Mutating a minibinder against a HIT domain-containing protein

This site on a HIT domain-containing protein poses a problem of mixed chemistry. A binder has to cover hydrophobic side chains spread over helices, strands and loops, while accommodating the charged groups and exposed backbone around them.

Target sequence: MNSPASPETQYITESPKMTLHDTYDPDNIFAKILRGEMPAVKVYEDDAALAFMDVFPQSEGHTLVVPKGVEARNLLDMPADKLGPYVAAVQKVAQAVEAALTPDGLVVTQFNGAPAGQTVYHLHFHIIPRWKDVALDRHGSGEMADTAKLGVLADRIKSKV

Starting binder, 66 residues: MTEEERFLKALKELLKKFKKAGPEERKEYEKQMKKVVKEAMRKFPHSDKLLEIAYLTVFAFKKASR

The binder meets the target with its second and third helices and the loop between them. All structures here are computer models, and the binding outcomes are predicted from them, not measured. Each variant is compared with its parent, the best design up to that point.

1. The Tyr55→Ala, Leu56→Ile variant is one to drop, as it is predicted to bind worse. In the parent's third helix, Tyr55 lies against target Ile29, Ile33, Phe52 and Val55, and Leu56 against target Met38 and Pro39. The variant cannot be placed reliably on the target, so its contacts are unknown. Removing a large ring from a hydrophobic patch is a plausible cause, but the mutations are not tested separately.

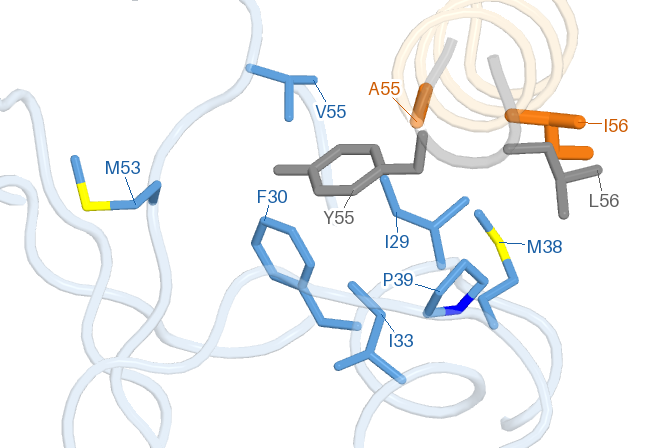
Binder Tyr55→Ala and Leu56→Ile, with old side chains in gray, new ones in orange, and target residues including Ile29, Ile33 and Met38 in blue. Each close-up shows one of several predicted models, with close polar atoms joined by dashes; only those that persist from model to model count as bonds in the text.

2. Judged against the parent, the Lys62→Met variant's predicted hold on the target is far firmer. The lysine, in the third helix, touches target Val41; methionine keeps that contact and extends to target Thr147 and Leu150. An uncharged, flexible chain probably suits this largely nonpolar patch better than one ending in a charge. Binder His46 also gains a hydrogen bond to target Tyr121. This variant becomes the parent.

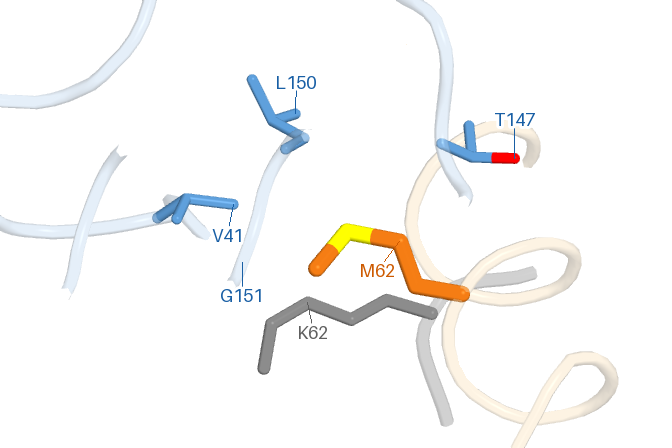
Binder Lys62→Met with target Val41, Thr147, Leu150 and Gly151.

3. Variant Lys34→Phe behaves in the model as a severely compromised binder. In the second helix, the lysine only grazes target Met144, whereas the ring rests against it. Elsewhere, binder Lys38 loses contact with target Gly142, and binder His46 loses its hydrogen bond to target Tyr121. The ring may shift how the binder sits, though these changes hardly account for so large a penalty.

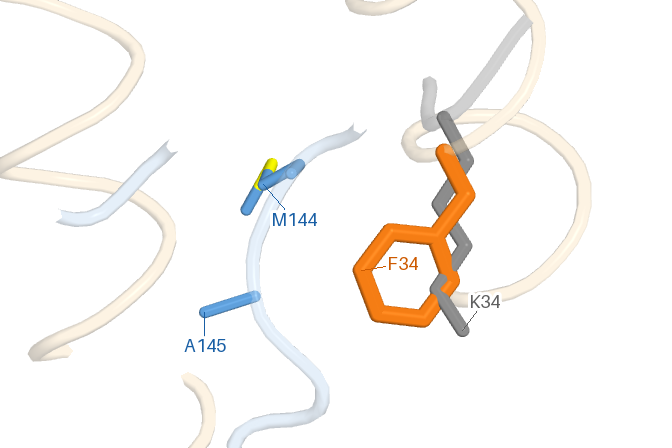
Binder Lys34→Phe beside target Met144 and Ala145.

4. The Glu52→Tyr variant's predicted affinity for the target decreases. From the third helix, either side chain lies against target Ile29, Lys32 and Met38, but only glutamate forms a salt bridge with that lysine. A bridge from binder Asp48 to target Lys17 also disappears. The likely lesson is that aromatic bulk does not replace charge pairing here.

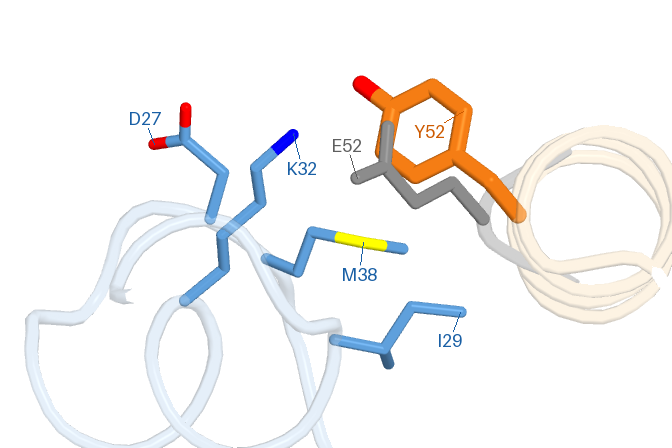
Binder Glu52→Tyr with target Ile29, Lys32 and Met38.

5. Honestly, the Pro45→Leu mutant looks like a step backward in the prediction. Both residues merely brush target Thr119, but the neighbouring binder His46 loses its contact with target Ala114 and its hydrogen bond to target Tyr121. Proline restricts the backbone, so its contribution may be to shape the binder's loop.

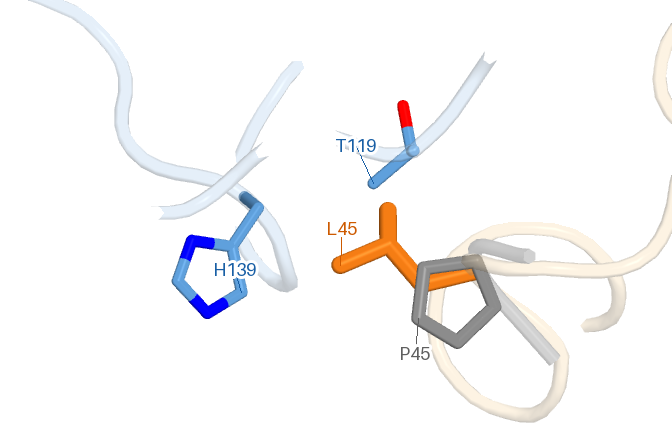
Binder Pro45→Leu near target Thr119 and His139.

6. Val37→Phe likely favors complex formation, according to the model. This second-helix position touches target Phe56 and Met144 before and after, and the larger ring presumably fills the space between them more completely. Binder Tyr55 also trades target Ile29 for Ala40 and Phe52, while binder Asp48 meets target Asn28 and escapes the like charge of target Asp25. The parent now carries Phe37 and Met62.

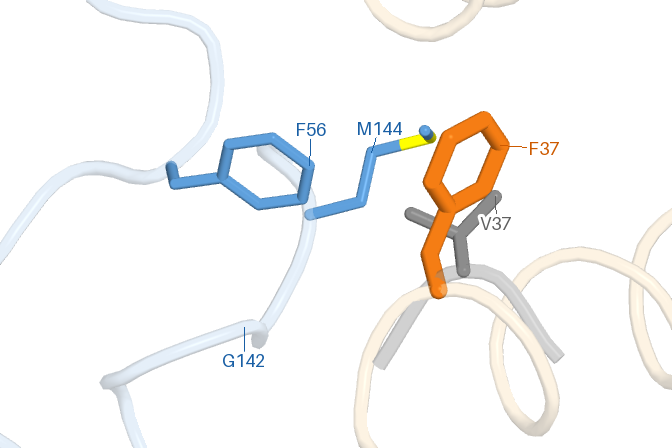
Binder Val37→Phe with target Phe56, Gly142 and Met144.

7. The His46→Ala variant brings no predicted gain and no loss. In this parent, the loop histidine touches target Ala114 and Thr119 and hydrogen-bonds to the backbone of target Gln118. Alanine retains only the Thr119 contact. The histidine's extra interactions seem to add little, perhaps because a hydrogen bond at the surface mostly replaces one to water. The parent stays unchanged.

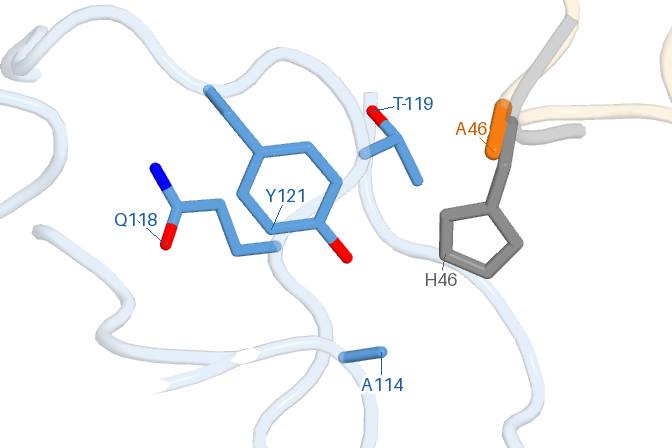
Binder His46→Ala with target Ala114, Gln118 and Thr119.

8. Against the parent, the Glu30→Phe, Met41→Ser variant's modelled hold is looser. Both mutations lie in the second helix. Binder Glu30 scarcely reaches target Thr147, while phenylalanine contacts both it and target Met144. Serine, however, gives up most of binder Met41's packing against target Phe56. Binder Phe61 and Met62 also lose target Met144 and Thr147, respectively, so the new ring may simply displace existing contacts. Either mutation could be responsible.

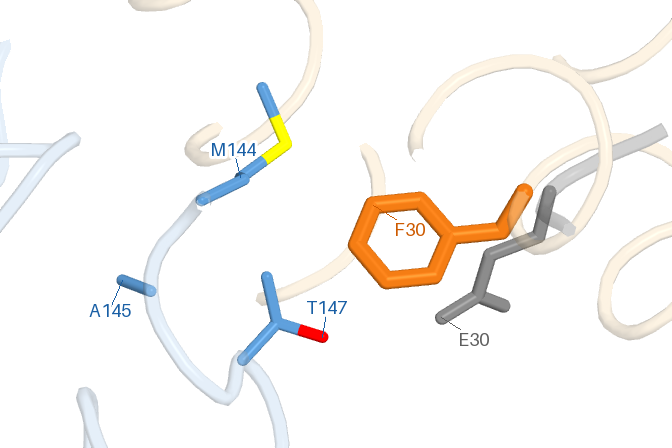
Binder Glu30→Phe near target Met144, Ala145 and Thr147.

9. Variant Asp48→Gln, Tyr55→Phe behaves as the parent's equal in the prediction. Binder Gln48 keeps aspartate's contact with target Asn28 and adds hydrogen bonds to the backbone of target Asp27 and Ile29. Binder Phe55 keeps tyrosine's hydrophobic partners and adds target Ile29 and Met38. Unless the effects cancel, the tyrosine hydroxyl appears dispensable. The variant is not carried forward.

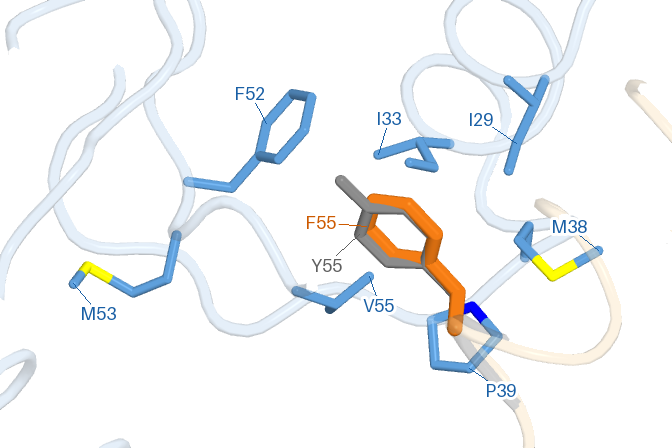
Binder Tyr55→Phe among target Ile29, Ile33, Met38, Phe52 and Val55.

10. The Lys38→Ala, Leu51→Met variant's computed affinity is maintained. In the second helix, alanine forfeits lysine's salt bridge to target Glu143 and only skims target Ser141 and Gly142. In the third, methionine covers target Ile29 and Phe56 just as leucine does. This salt bridge may be worth little, although methionine could be compensating. Neither mutation is kept.

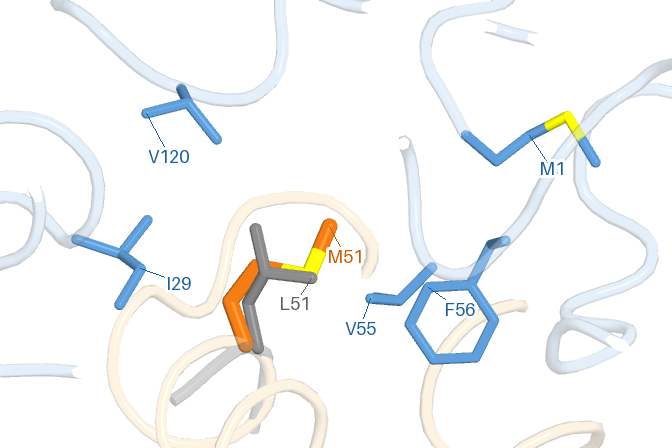
Binder Leu51→Met with target Ile29, Phe56 and Val120.

11. The Phe37→Leu mutant looks like a step backward for predicted binding. Leucine still meets target Phe56 but no longer reaches target Met144. Since even the original valine touches both, size alone is not the explanation; shape probably determines whether this binder position can span the pair.

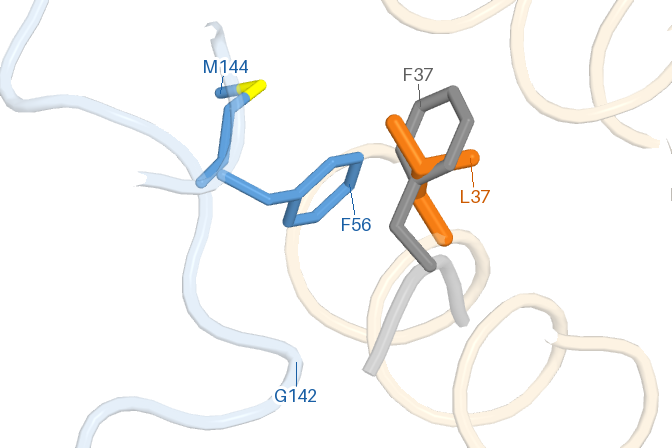
Binder Phe37→Leu with target Phe56, Gly142 and Met144.

12. Phe61→Ile is expected to leave complex formation unaffected. Near the end of the third helix, phenylalanine lies against target Met144 and Thr147, and isoleucine keeps only the latter. Losing Met144 seems tolerable from this position, perhaps because binder Phe37 and its neighbours still cover it. The parent retains Phe61.

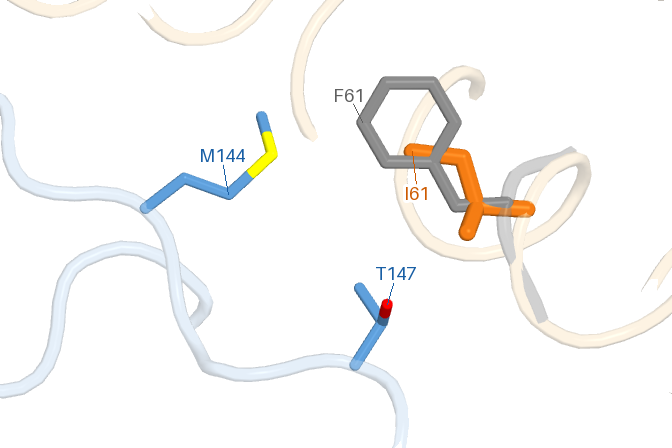
Binder Phe61→Ile beside target Met144 and Thr147.

13. The Phe37→Leu, Leu51→Val variant is a drop, with weaker predicted binding. Binder Leu37 again misses target Met144. The shorter Val51 keeps target Ile29 but exchanges target Phe56 for Val120. Because Phe37→Leu is already unfavorable alone, the result says little about what the valine contributes.

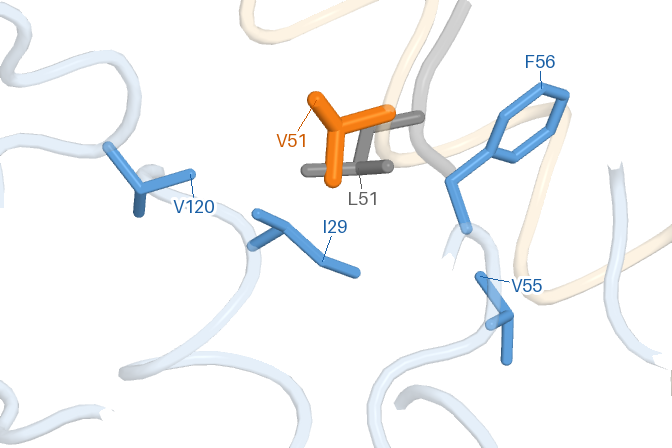
Binder Leu51→Val with target Ile29, Phe56 and Val120.

14. Relative to the parent, the Lys38→Ser, Leu51→Phe variant's predicted hold is neither firmer nor looser. Serine loses the salt bridge to target Glu143. The ring keeps leucine's partners, target Ile29 and Phe56, and adds Thr119 and Val120, while binder Met62 slips off target Leu150. There appears to be room for bulk at binder position 51, but with no net benefit in this pairing, the parent stands.

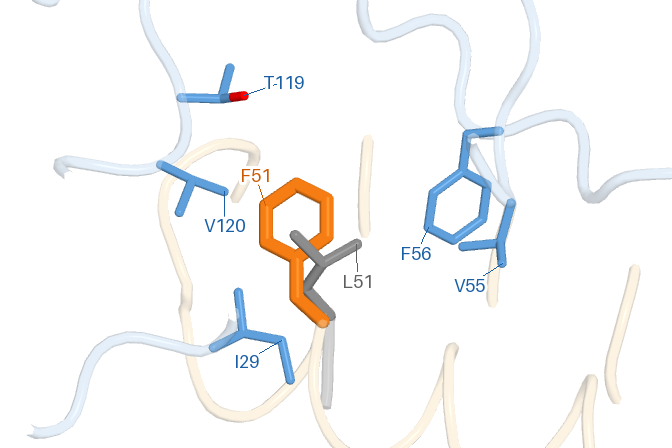
Binder Leu51→Phe with target Ile29, Phe56, Thr119 and Val120.

15. Variant Pro45→Thr, Ala54→Ile is modelled as a compromised binder. Threonine, like proline, hardly engages target Thr119. In the third helix, isoleucine adds target Val55 to alanine's contact with target Phe56, but binder Leu51 loses that phenylalanine and binder Tyr55 loses target Ala40. The branched side chain may crowd its neighbours, although replacing the loop proline could be enough by itself, as it is with Pro45→Leu.

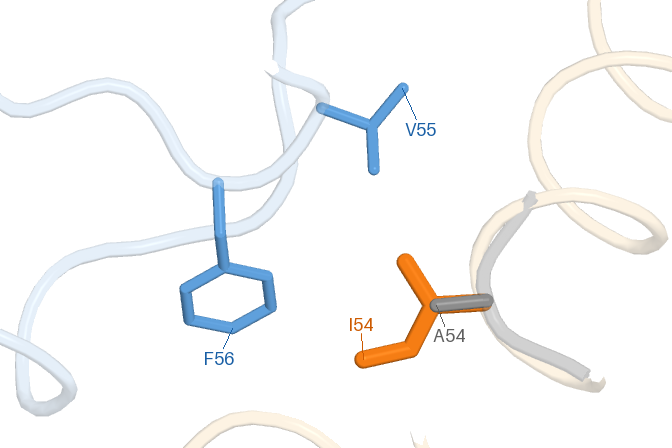
Binder Ala54→Ile beside target Val55 and Phe56.

16. The Asp48→Gln, Phe59→His variant's predicted affinity increases. Where binder Asp48 touches target Asn28, glutamine instead hydrogen-bonds to the backbone of target Thr119. Further along the third helix, histidine rests on target Pro39 as phenylalanine does, and binder Lys38 gains a backbone-to-backbone hydrogen bond with target Gly142. The new bonds may explain the gain, but Gln48 brings no improvement when paired with Phe55, and neither mutation is tested alone. Both pass into the new parent.

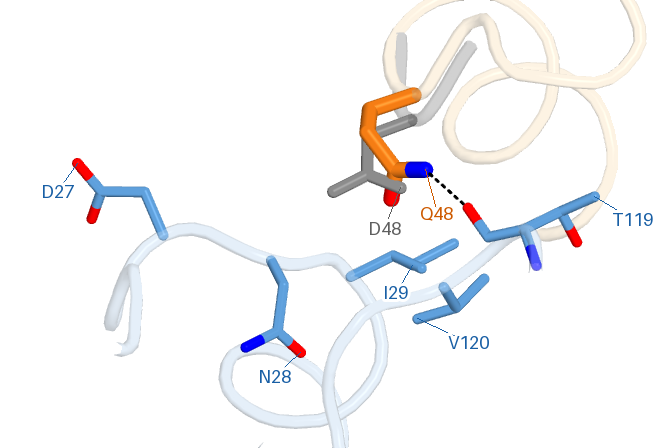
Binder Asp48→Gln with target Asp27, Asn28, Ile29 and Thr119.

17. On the new parent, the Phe61→Ile mutant honestly looks like a wash in the model. Isoleucine again keeps target Thr147 and gives up target Met144, while binder Gln48 picks up a hydrogen bond to the backbone of target Ile29. The same outcome in two backgrounds suggests that this position does not need a ring. Isoleucine is not adopted.

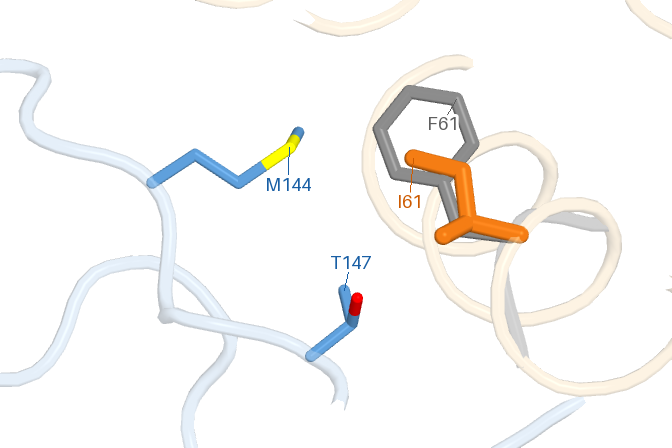
Binder Phe61→Ile with target Met144 and Thr147.

18. Met41→Arg with Leu56→Arg is predicted to leave complex formation unaffected. Binder Arg41 preserves the contact with target Phe56 and adds Gly142, and binder Arg56 still lies along target Met38 and Pro39. Binder Lys38 loses its backbone hydrogen bond. Arginine's aliphatic stem can probably stand in for a hydrophobic side chain while its charged tip stays in water. Neither mutation is taken forward.

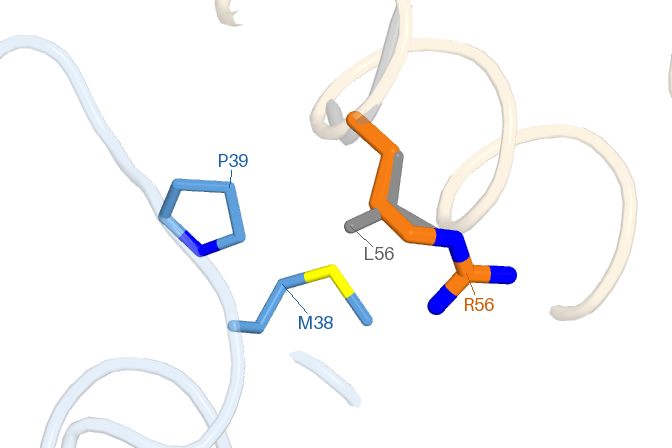
Binder Leu56→Arg beside target Met38 and Pro39.

19. The Lys38→Arg variant gives no gain and no loss in computed binding. Arginine preserves the salt bridge with target Glu143 but loses both the packing and the backbone hydrogen bond to target Gly142. Together with the alanine and serine variants, this suggests a permissive position whose contacts matter little. Lysine stays.

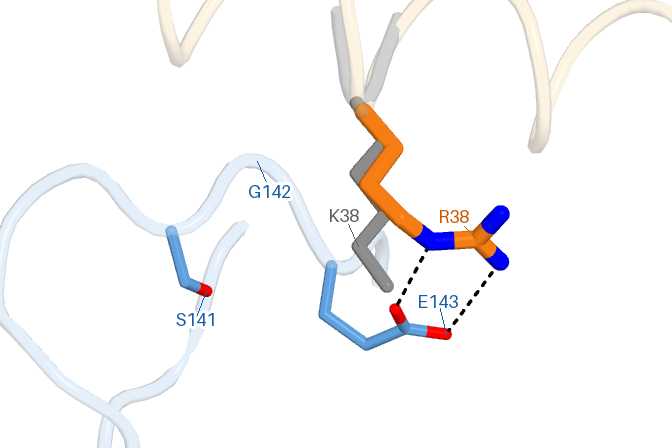
Binder Lys38→Arg with target Ser141, Gly142 and Glu143.

The best design is variant 16, which carries Val37→Phe, Asp48→Gln, Phe59→His and Lys62→Met. It is predicted to bind far better than the starting design, and its interface is modelled with confidence.

Final sequence: MTEEERFLKALKELLKKFKKAGPEERKEYEKQMKKVFKEAMRKFPHSQKLLEIAYLTVHAFMKASR

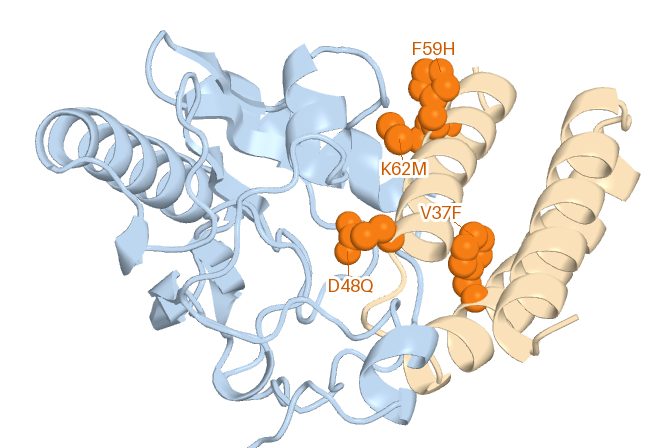
The final complex, with the target in pale blue, the binder in pale orange, and side chains that differ from the start as orange spheres.

The predictions favor a continuous hydrophobic face across the binder's second and third helices. The clearest preferences are for methionine at binder position 62, against target Val41 and Thr147, and phenylalanine at 37, spanning target Phe56 and Met144. An aromatic ring at binder position 55 appears to suit the patch around target Ile33 and Phe52, with binder Leu51 and Val58 completing the face. Among the binder's polar residues, the predictions favor Glu52 opposite target Lys32, and Gln48 together with His59.

Binder positions 38, 46 and 61 look tolerant, and long side chains at 41 and 56 can carry a positive charge. The predictions argue against phenylalanine at binder position 34, leucine at 37, tyrosine at 52 and replacing Pro45. Less certainly, since the evidence comes from paired mutations, they also disfavor cutting back the side chains at 41 or 55 and adding bulk at 54.